The target is a Mur ligase C-terminal domain-containing protein from Flavobacteriales.

Target sequence: MKEQIKIKNLTNQLVEARRKGMSSFGEIAHRLEVCNEIDGVEYINDSKATDLDSAYYSLELMKKPLIWIIGSTEVVNDYSIFEKLIKFKVKTVVCFGPPETKIKYSFANLVDMYSHKSSLGEAVRFAHEMAKTGDVVLFSPACSSYEHFEDYRDRGNQFKSHVEELKNG

Starting minibinder sequence: GKTELQKQLEVLGLAFDMLFDEIDEDILRGILKALEEKDDKALEEILSKVADKVAKKFSEKQRKIFEFVRPVAVRMAVRNIIKAAQ

The two are predicted to dock like this:
Amino acid sequence: MKEQIKIKNLTNQLVEARRKGMSSFGEIAHRLEVCNEIDGVEYINDSKATDLDSAYYSLELMKKPLIWIIGSTEVVNDYSIFEKLIKFKVKTVVCFGPPETKIKYSFANLVDMYSHKSSLGEAVRFAHEMAKTGDVVLFSPACSSYEHFEDYRDRGNQFKSHVEELKNG
Amino acid sequence: GKTELQKQLEVLGLAFDMLFDEIDEDILRGILKALEEKDDKALEEILSKVADKVAKKFSEKQRKIFEFVRPVAVRMAVRNIIKAAQ
Repeated sequence: MKEQIKIKNLTNQLVEARRKGMSSFGEIAHRLEVCNEIDGVEYINDSKATDLDSAYYSLELMKKPLIWIIGSTEVVNDYSIFEKLIKFKVKTVVCFGPPETKIKYSFANLVDMYSHKSSLGEAVRFAHEMAKTGDVVLFSPACSSYEHFEDYRDRGNQFKSHVEELKNG
Repeated sequence: GKTELQKQLEVLGLAFDMLFDEIDEDILRGILKALEEKDDKALEEILSKVADKVAKKFSEKQRKIFEFVRPVAVRMAVRNIIKAAQ
């Protein structure tokens, strides 16, 4: 076999691997952005998590018990990569958006509470109801924002706005 | 000011990026073999050893954050290499 060709191909693949991985860094807004604290509960905006891998790495960095807000999606995904992280880190999963069963099937038996809400605002309010002092509410949707939002910044700003509304009652 | 989490995320990006700088020709051949054999554990072991080289480039004071994010940086590198290689 022509090892020189294989090495050249791999070098190009490493350049692409590096480039893709680095695309999730740079702008810190909407990437693990601590945006509020209410009654000893931190609210973290991770709207830039537009795929499963980004959300996975976000969950890996979390140290406190989590209430995880994930977005429903029409994209067929394999959520099994989260099974270990969820068992050790996540108390509650709240899925927002159109009705779906794939995320429910994957996670409901691994957490204390699973719930689906039709909107992000409802999901934030439910997460707030479930949260106890010392918990983190992590908004890491693990899906593209373009199904229902202008972009991930719009989605993240809506999360932050809903969290701010919690202070009003 | 930056939160501790934002500092960790920043060091994660640096660590991930620096892993690629430390891949020399011998490591490249090892990666090729691991990919051809679809041996993900071997690939992870290779990138973990590269992370040892990266660790030496941090000051002793900065290394604590690096050691916390190291497993994540290695996993990121492995997954992105596999995806790029299909």

All structures and binding effects here are predicted from modelled interfaces, not measured.

In binder helix 1, L5 touches target L32 and M62, F16 lies against target R18, G21 and M22, and D21 pairs with target R18. In helix 4, A85 grazes target Q13. Is the L5F, F16Y, D21I, A85P variant predicted to bind worse?

Result: No, about equally, so the starting design remains the parent. Y16 adds a hydrogen bond to the target's A17 backbone, while I21 forfeits the salt bridge. Gains and losses may cancel.

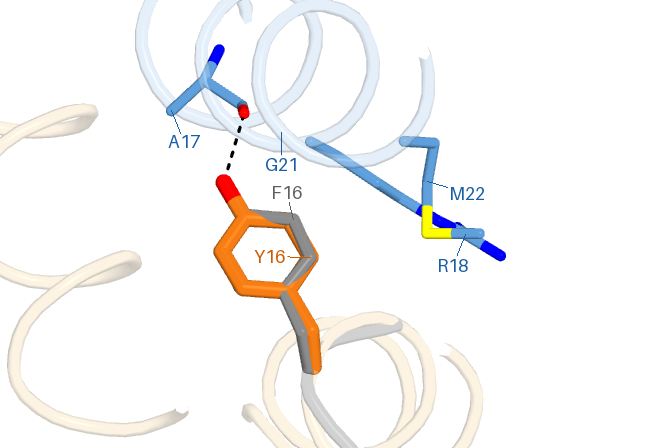
F16Y beside target A17, R18, G21 and M22, with the old side chain gray, the new one orange and target residues blue. These views use one predicted model apiece and draw its polar contacts as dashes; the text counts only contacts that most of the models share.

Binder Q8, in helix 1, only brushes target K63. Does Q8E strengthen, weaken or preserve predicted binding?

Result: Strengthens, by this estimate, and the variant becomes the parent. E8 forms a salt bridge with K63, probably helping by adding a complementary charge with little change in size.

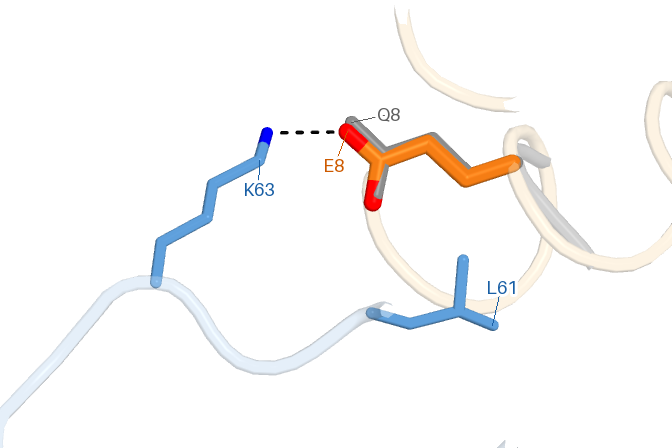
Q8E with target L61 and K63.

Binder D17 pairs with target R18, L32 (helix 2) touches target K6 and I7, F68 (helix 4) meets target L61 and K63, and M76 rests on target F25 and Y57. What is expected of D17E, L32Y, F68Y and M76G relative to the parent?

Result: Likely greatly impaired. E17 keeps the salt bridge but loses a backbone hydrogen bond, and G76 hardly reaches Y57. Glycine removes packing and can destabilize a helix, making it a plausible culprit.

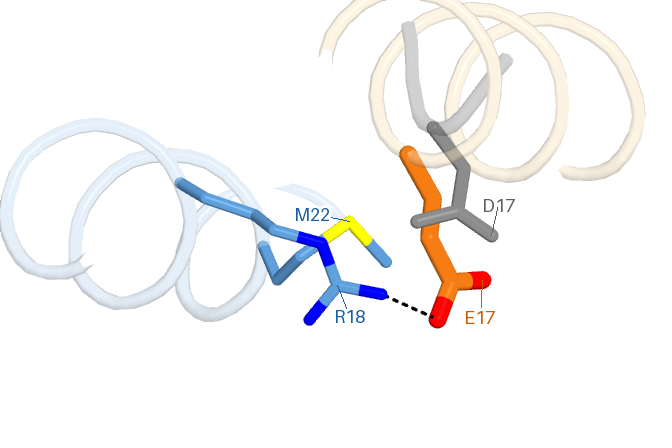
D17E with target R18 and M22.

Binder M76 lies against the rings of target F25 and Y57. Does M76S alone push predicted affinity up or down?

Result: Down, sharply. S76 still touches Y57 but loses F25. This aromatic patch seems to need a larger nonpolar side chain than serine or glycine offers.

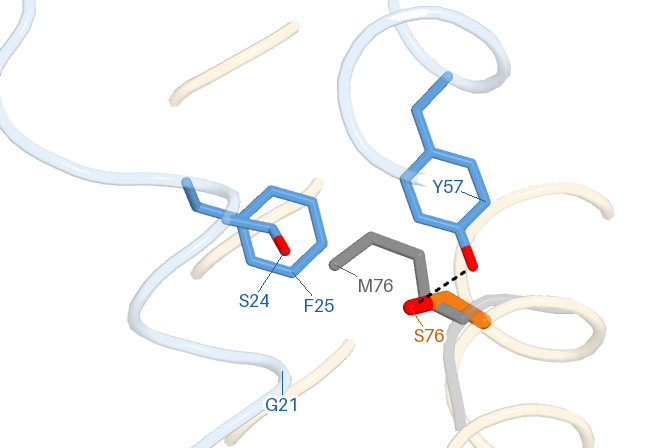
M76S with target G21, S24, F25 and Y57.

Binder D17 and R75 form salt bridges with target R18 and E60, respectively. Binder L32 touches target K6 and I7, and F68 meets target L61 and K63. For D17F, L32E, F68Y and R75H, which way does modelled binding move?

Result: Downward: it deteriorates. E32 pairs with target K6 and Y68 hydrogen-bonds to the target's L61 backbone, but both original salt bridges go, with H75 only hydrogen-bonding to E60. The lost charge pairs may outweigh the additions.

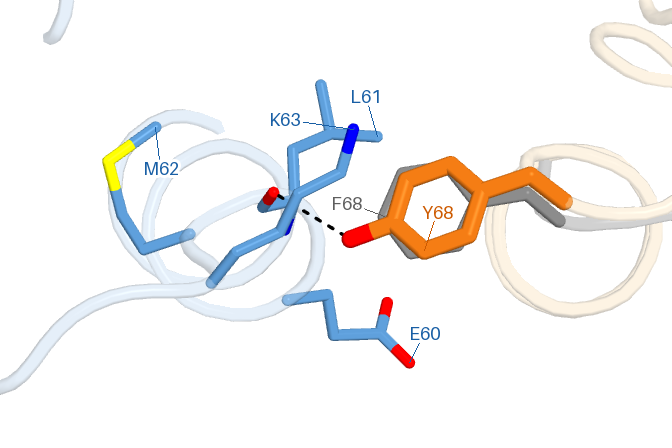
F68Y with target E60, L61, M62 and K63.

Binder L9 contacts target F25 and R31, F20 covers target L14, A17 and R18, E36 pairs with target K6, and A84 touches target Q13 and A17. Is predicted binding preserved, improved or reduced following L9M, F20H, E36K and A84S?

Result: Greatly reduced, and the complex cannot be modelled reliably. A more polar ring at 20 or a reversed charge at 36 could be responsible.

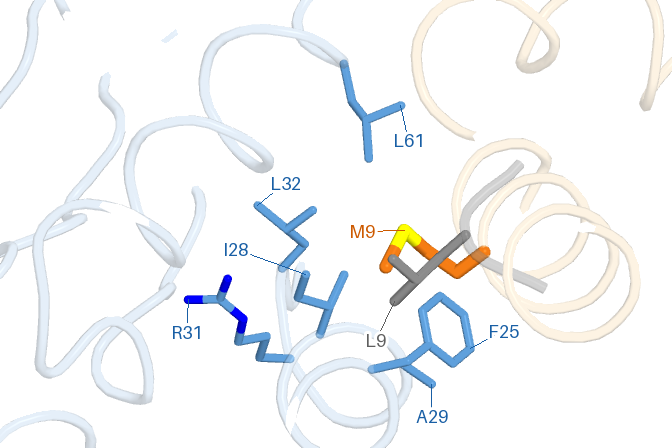
L9M with target F25, I28, A29, R31, L32 and L61.

Binder E8, R29 and E36 pair with target K63, E3 and K6, respectively, while L9 contacts target F25 and R31. Is the E8R, L9I, R29Q, E36R variant predicted to bind worse?

Result: Yes, far worse. I9 keeps its packing, but the salt bridges vanish, and R8 and R36 sit near the target's lysines. Repulsion probably compounds the lost attraction.

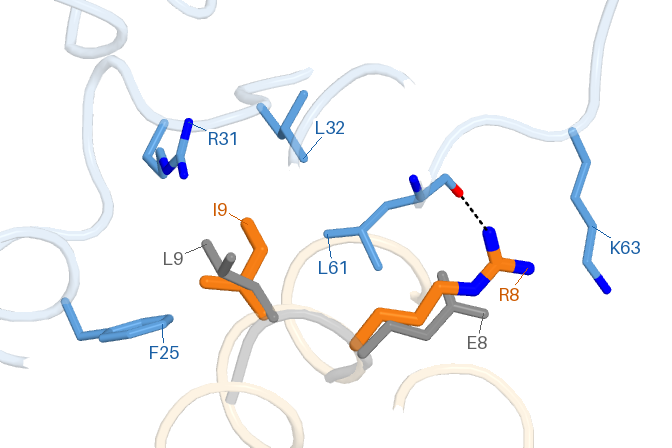
L9I and E8R with target F25, R31, L32, L61 and K63.

Binder F16 lies against target R18, G21 and M22, and N80 touches target A17. Binder Q6 and A85 skim target I28 and Q13, respectively. What is the best estimate for Q6V, F16M, N80E and A85R: stronger, weaker or preserved binding?

Result: Much weaker, by this estimate, with no dependable placement of the binder. Losing the flat ring beside target G21 may matter, though no substitution is isolated.

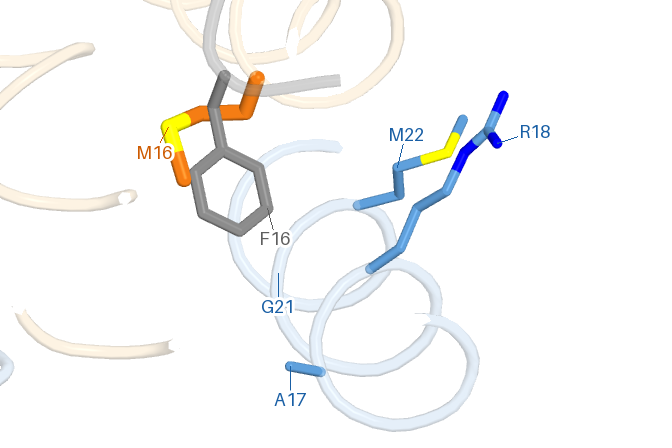
F16M with target A17, R18, G21 and M22.

Binder F16 covers target G21 and its neighbours, L28 contacts target I7, L10 and L14, L35 grazes target L10, and K83 pairs with target D53. What binding outcome is expected from F16Q, L28E, L35Q and K83I?

Result: Likely severely impaired relative to the parent, and the binding geometry is uncertain. Removing an aromatic ring and a salt bridge while placing a carboxylate against nonpolar residues could all contribute.

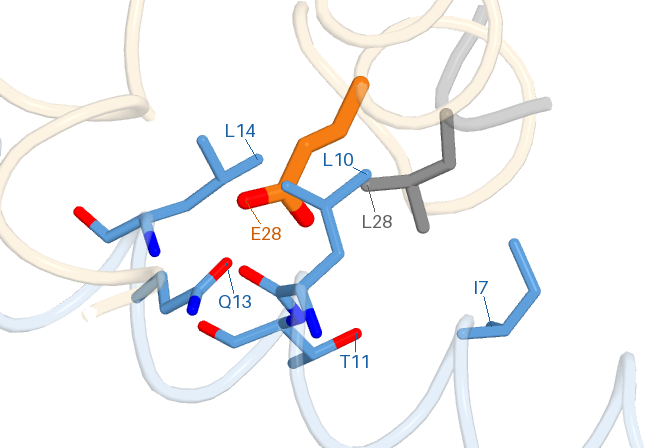
L28E with target I7, L10, T11, Q13 and L14, the variant overlaid on the parent's pose.

Binder G13 barely reaches target M22 and F25, and L28 contacts target I7, L10 and L14. Binder F68 meets target L61 and K63, and M76 rests on target F25 and Y57. Do G13K, L28K, F68K and M76I push predicted affinity up or down?

Result: Up, and this variant becomes the parent. K13 lies along target M22 and F25 and hydrogen-bonds to the G26 backbone. K28 keeps leucine's contacts and adds a hydrogen bond to target T11. Lysine's hydrocarbon stem and polar tip plausibly suit both sites. I76 touches target Y56 and Y57, while K68 makes no lasting contact.

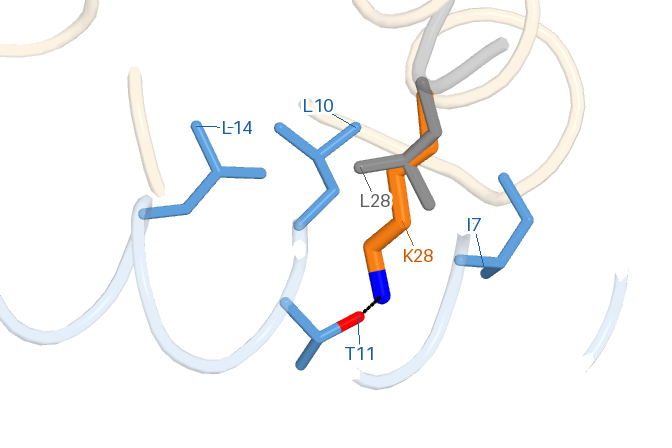
L28K with target I7, L10, T11 and L14.

Binder L9 now contacts target F25, I28, R31, L32 and L61. Binder K13 and N80 hydrogen-bond to the target backbone at G26 and A17, respectively, and F16 covers target G21. For L9A, K13R, F16Y and N80E, which way does modelled binding move?

Result: Steeply downward. A9 touches only target I28 and A29, R13 loses the G26 bond, and E80 hydrogen-bonds to target Y57 instead. F16Y was tolerated in an earlier combination, so suspicion falls more on the others.

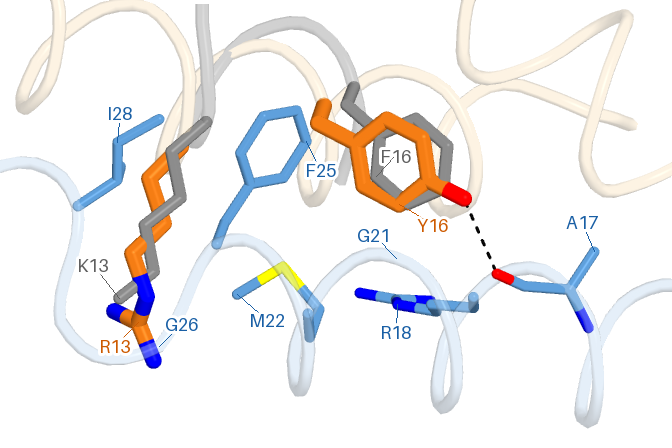
F16Y and K13R with target A17, R18, G21, M22, F25, G26 and I28.

Binder T3, in a loop, touches target V34, and L9 nestles by target F25. Binder F20 covers target L14, A17 and R18, and A84 meets target Q13, E16 and A17. Is predicted binding preserved, improved or reduced following T3I, L9V, F20E and A84V?

Result: Greatly reduced, with no trustworthy model of the complex. As with F20H, losing phenylalanine's nonpolar face is a possible cause, though A84 changes in both variants too.

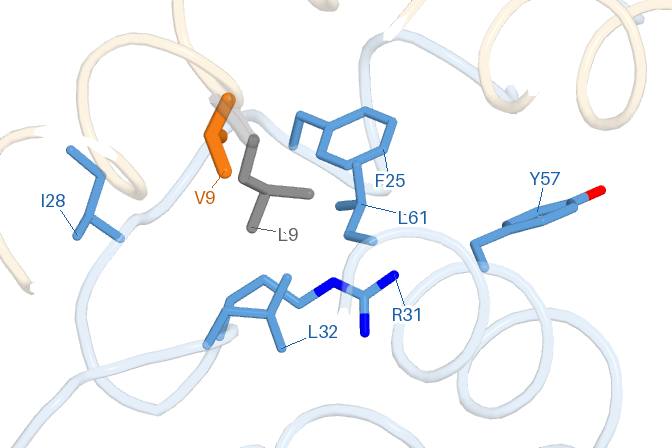
L9V with target F25, I28, R31, L32, Y57 and L61.

Binder L32 touches target K6, V72 meets target E60, I76 rests on target Y56 and Y57, and I81 contacts target L14. Is the L32V, V72I, I76M, I81L variant predicted to bind worse?

Result: Yes, much worse. Each new side chain reaches additional target residues, although binder K13 loses its backbone hydrogen bond. The contacts do not readily explain so large a drop.

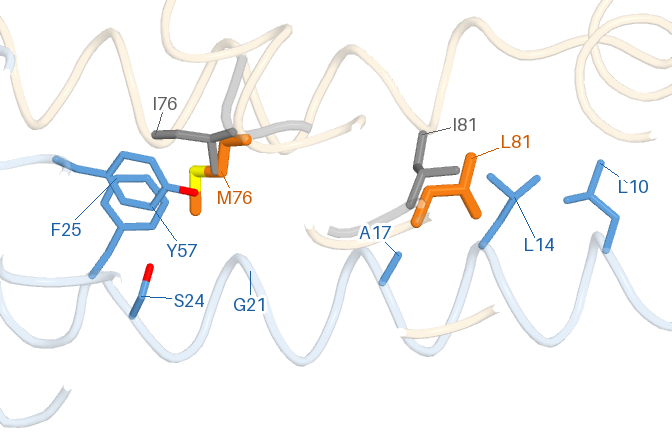
I76M and I81L with target L10, L14, A17, G21, S24, F25 and Y57.

Binder L9 nestles among target F25, I28, R31, L32 and L61, while L19 has no stable target contact. Binder V72 meets target E60, and N80 hydrogen-bonds to the target's A17 backbone. Do L9A, L19M, V72I and N80V strengthen, weaken or preserve predicted binding?

Result: They strengthen it, by this estimate, giving a new parent. A9 touches target I28 and A29, I72 adds target L61, V80 sits against target A17, and M19 stays unengaged. Nonpolar fit may improve, but L9A and V72I also occur in much poorer variants, so context appears to matter.

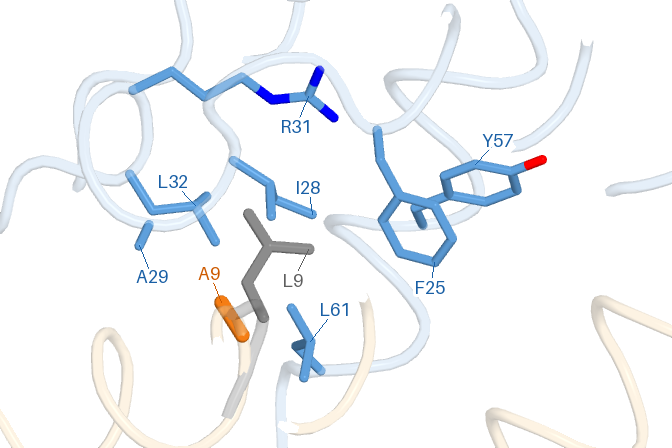
L9A with target F25, I28, A29, R31, L32, Y57 and L61.

Binder A85, near the chain's end, grazes target Q13. What binding outcome is expected from A85Y?

Result: Likely comparable to the parent, which is retained. Y85 also only skims Q13, suggesting that bulk adds little at this edge.

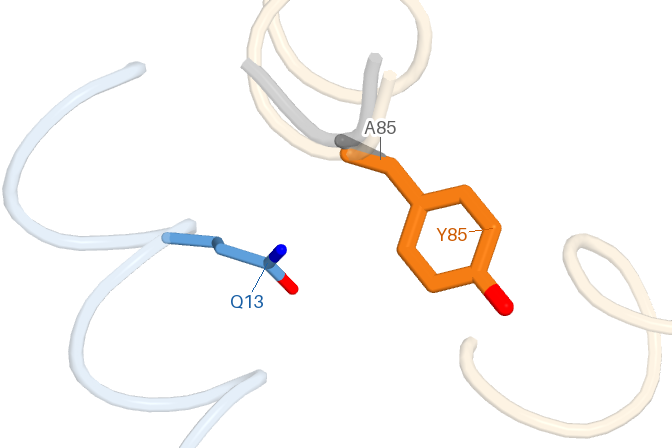
A85Y with target Q13.

Binder I72 lies against target E60 and L61. Does I72R push predicted affinity up or down?

Result: Far down. R72 keeps those contacts and hydrogen-bonds to the target's E60 backbone, but approaches target K89. Repulsion and the cost of burying a charge probably dominate.

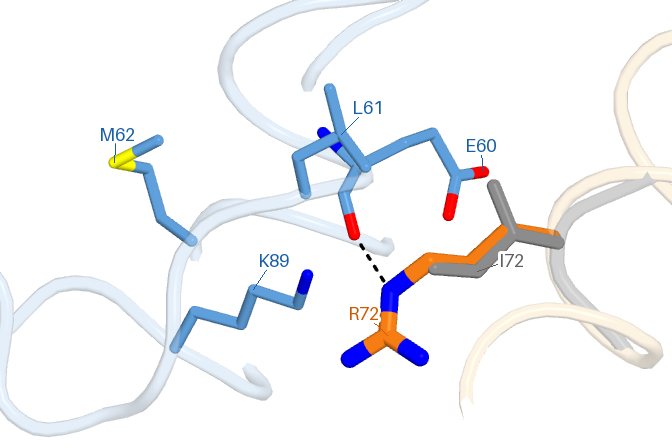
I72R with target E60, L61, M62 and K89.

The best design, predicted to bind far better than the start, carries Q8E, L9A, G13K, L19M, L28K, F68K, V72I, M76I and N80V.

Final sequence: GKTELQKEAEVLKLAFDMMFDEIDEDIKRGILKALEEKDDKALEEILSKVADKVAKKFSEKQRKIFEKVRPIAVRIAVRVIIKAAQ

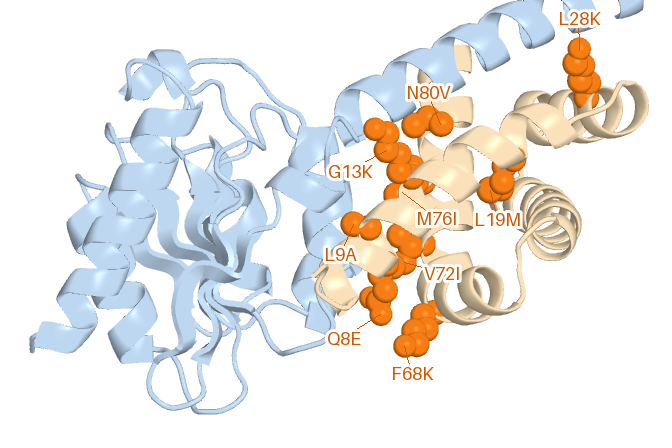
The final complex, with the target pale blue, the binder pale orange and side chains that differ from the start as orange spheres.

The predictions favor a nonpolar centre on the binder: aromatic rings at 16 and 20 over the target's L14 to M22 stretch, a substantial hydrophobic side chain at 76 against target F25 and Y57, and compact nonpolar residues at 72 and 80. Lysines at binder 13 and 28 appear to combine packing with hydrogen bonding, although that evidence comes from a combined variant.

Around this centre, the predictions favor matched charges: acidic binder residues at 8 for target K63, 17 for R18 and 36 for K6, and basic ones at 29 for target E3, 75 for E60, and 79 and 83 for D53. They disfavor glycine or serine at binder 76 and arginine at 72. Less certainly, they also disfavor losing the rings at 16 and 20, or placing positive charges at 8 and 36.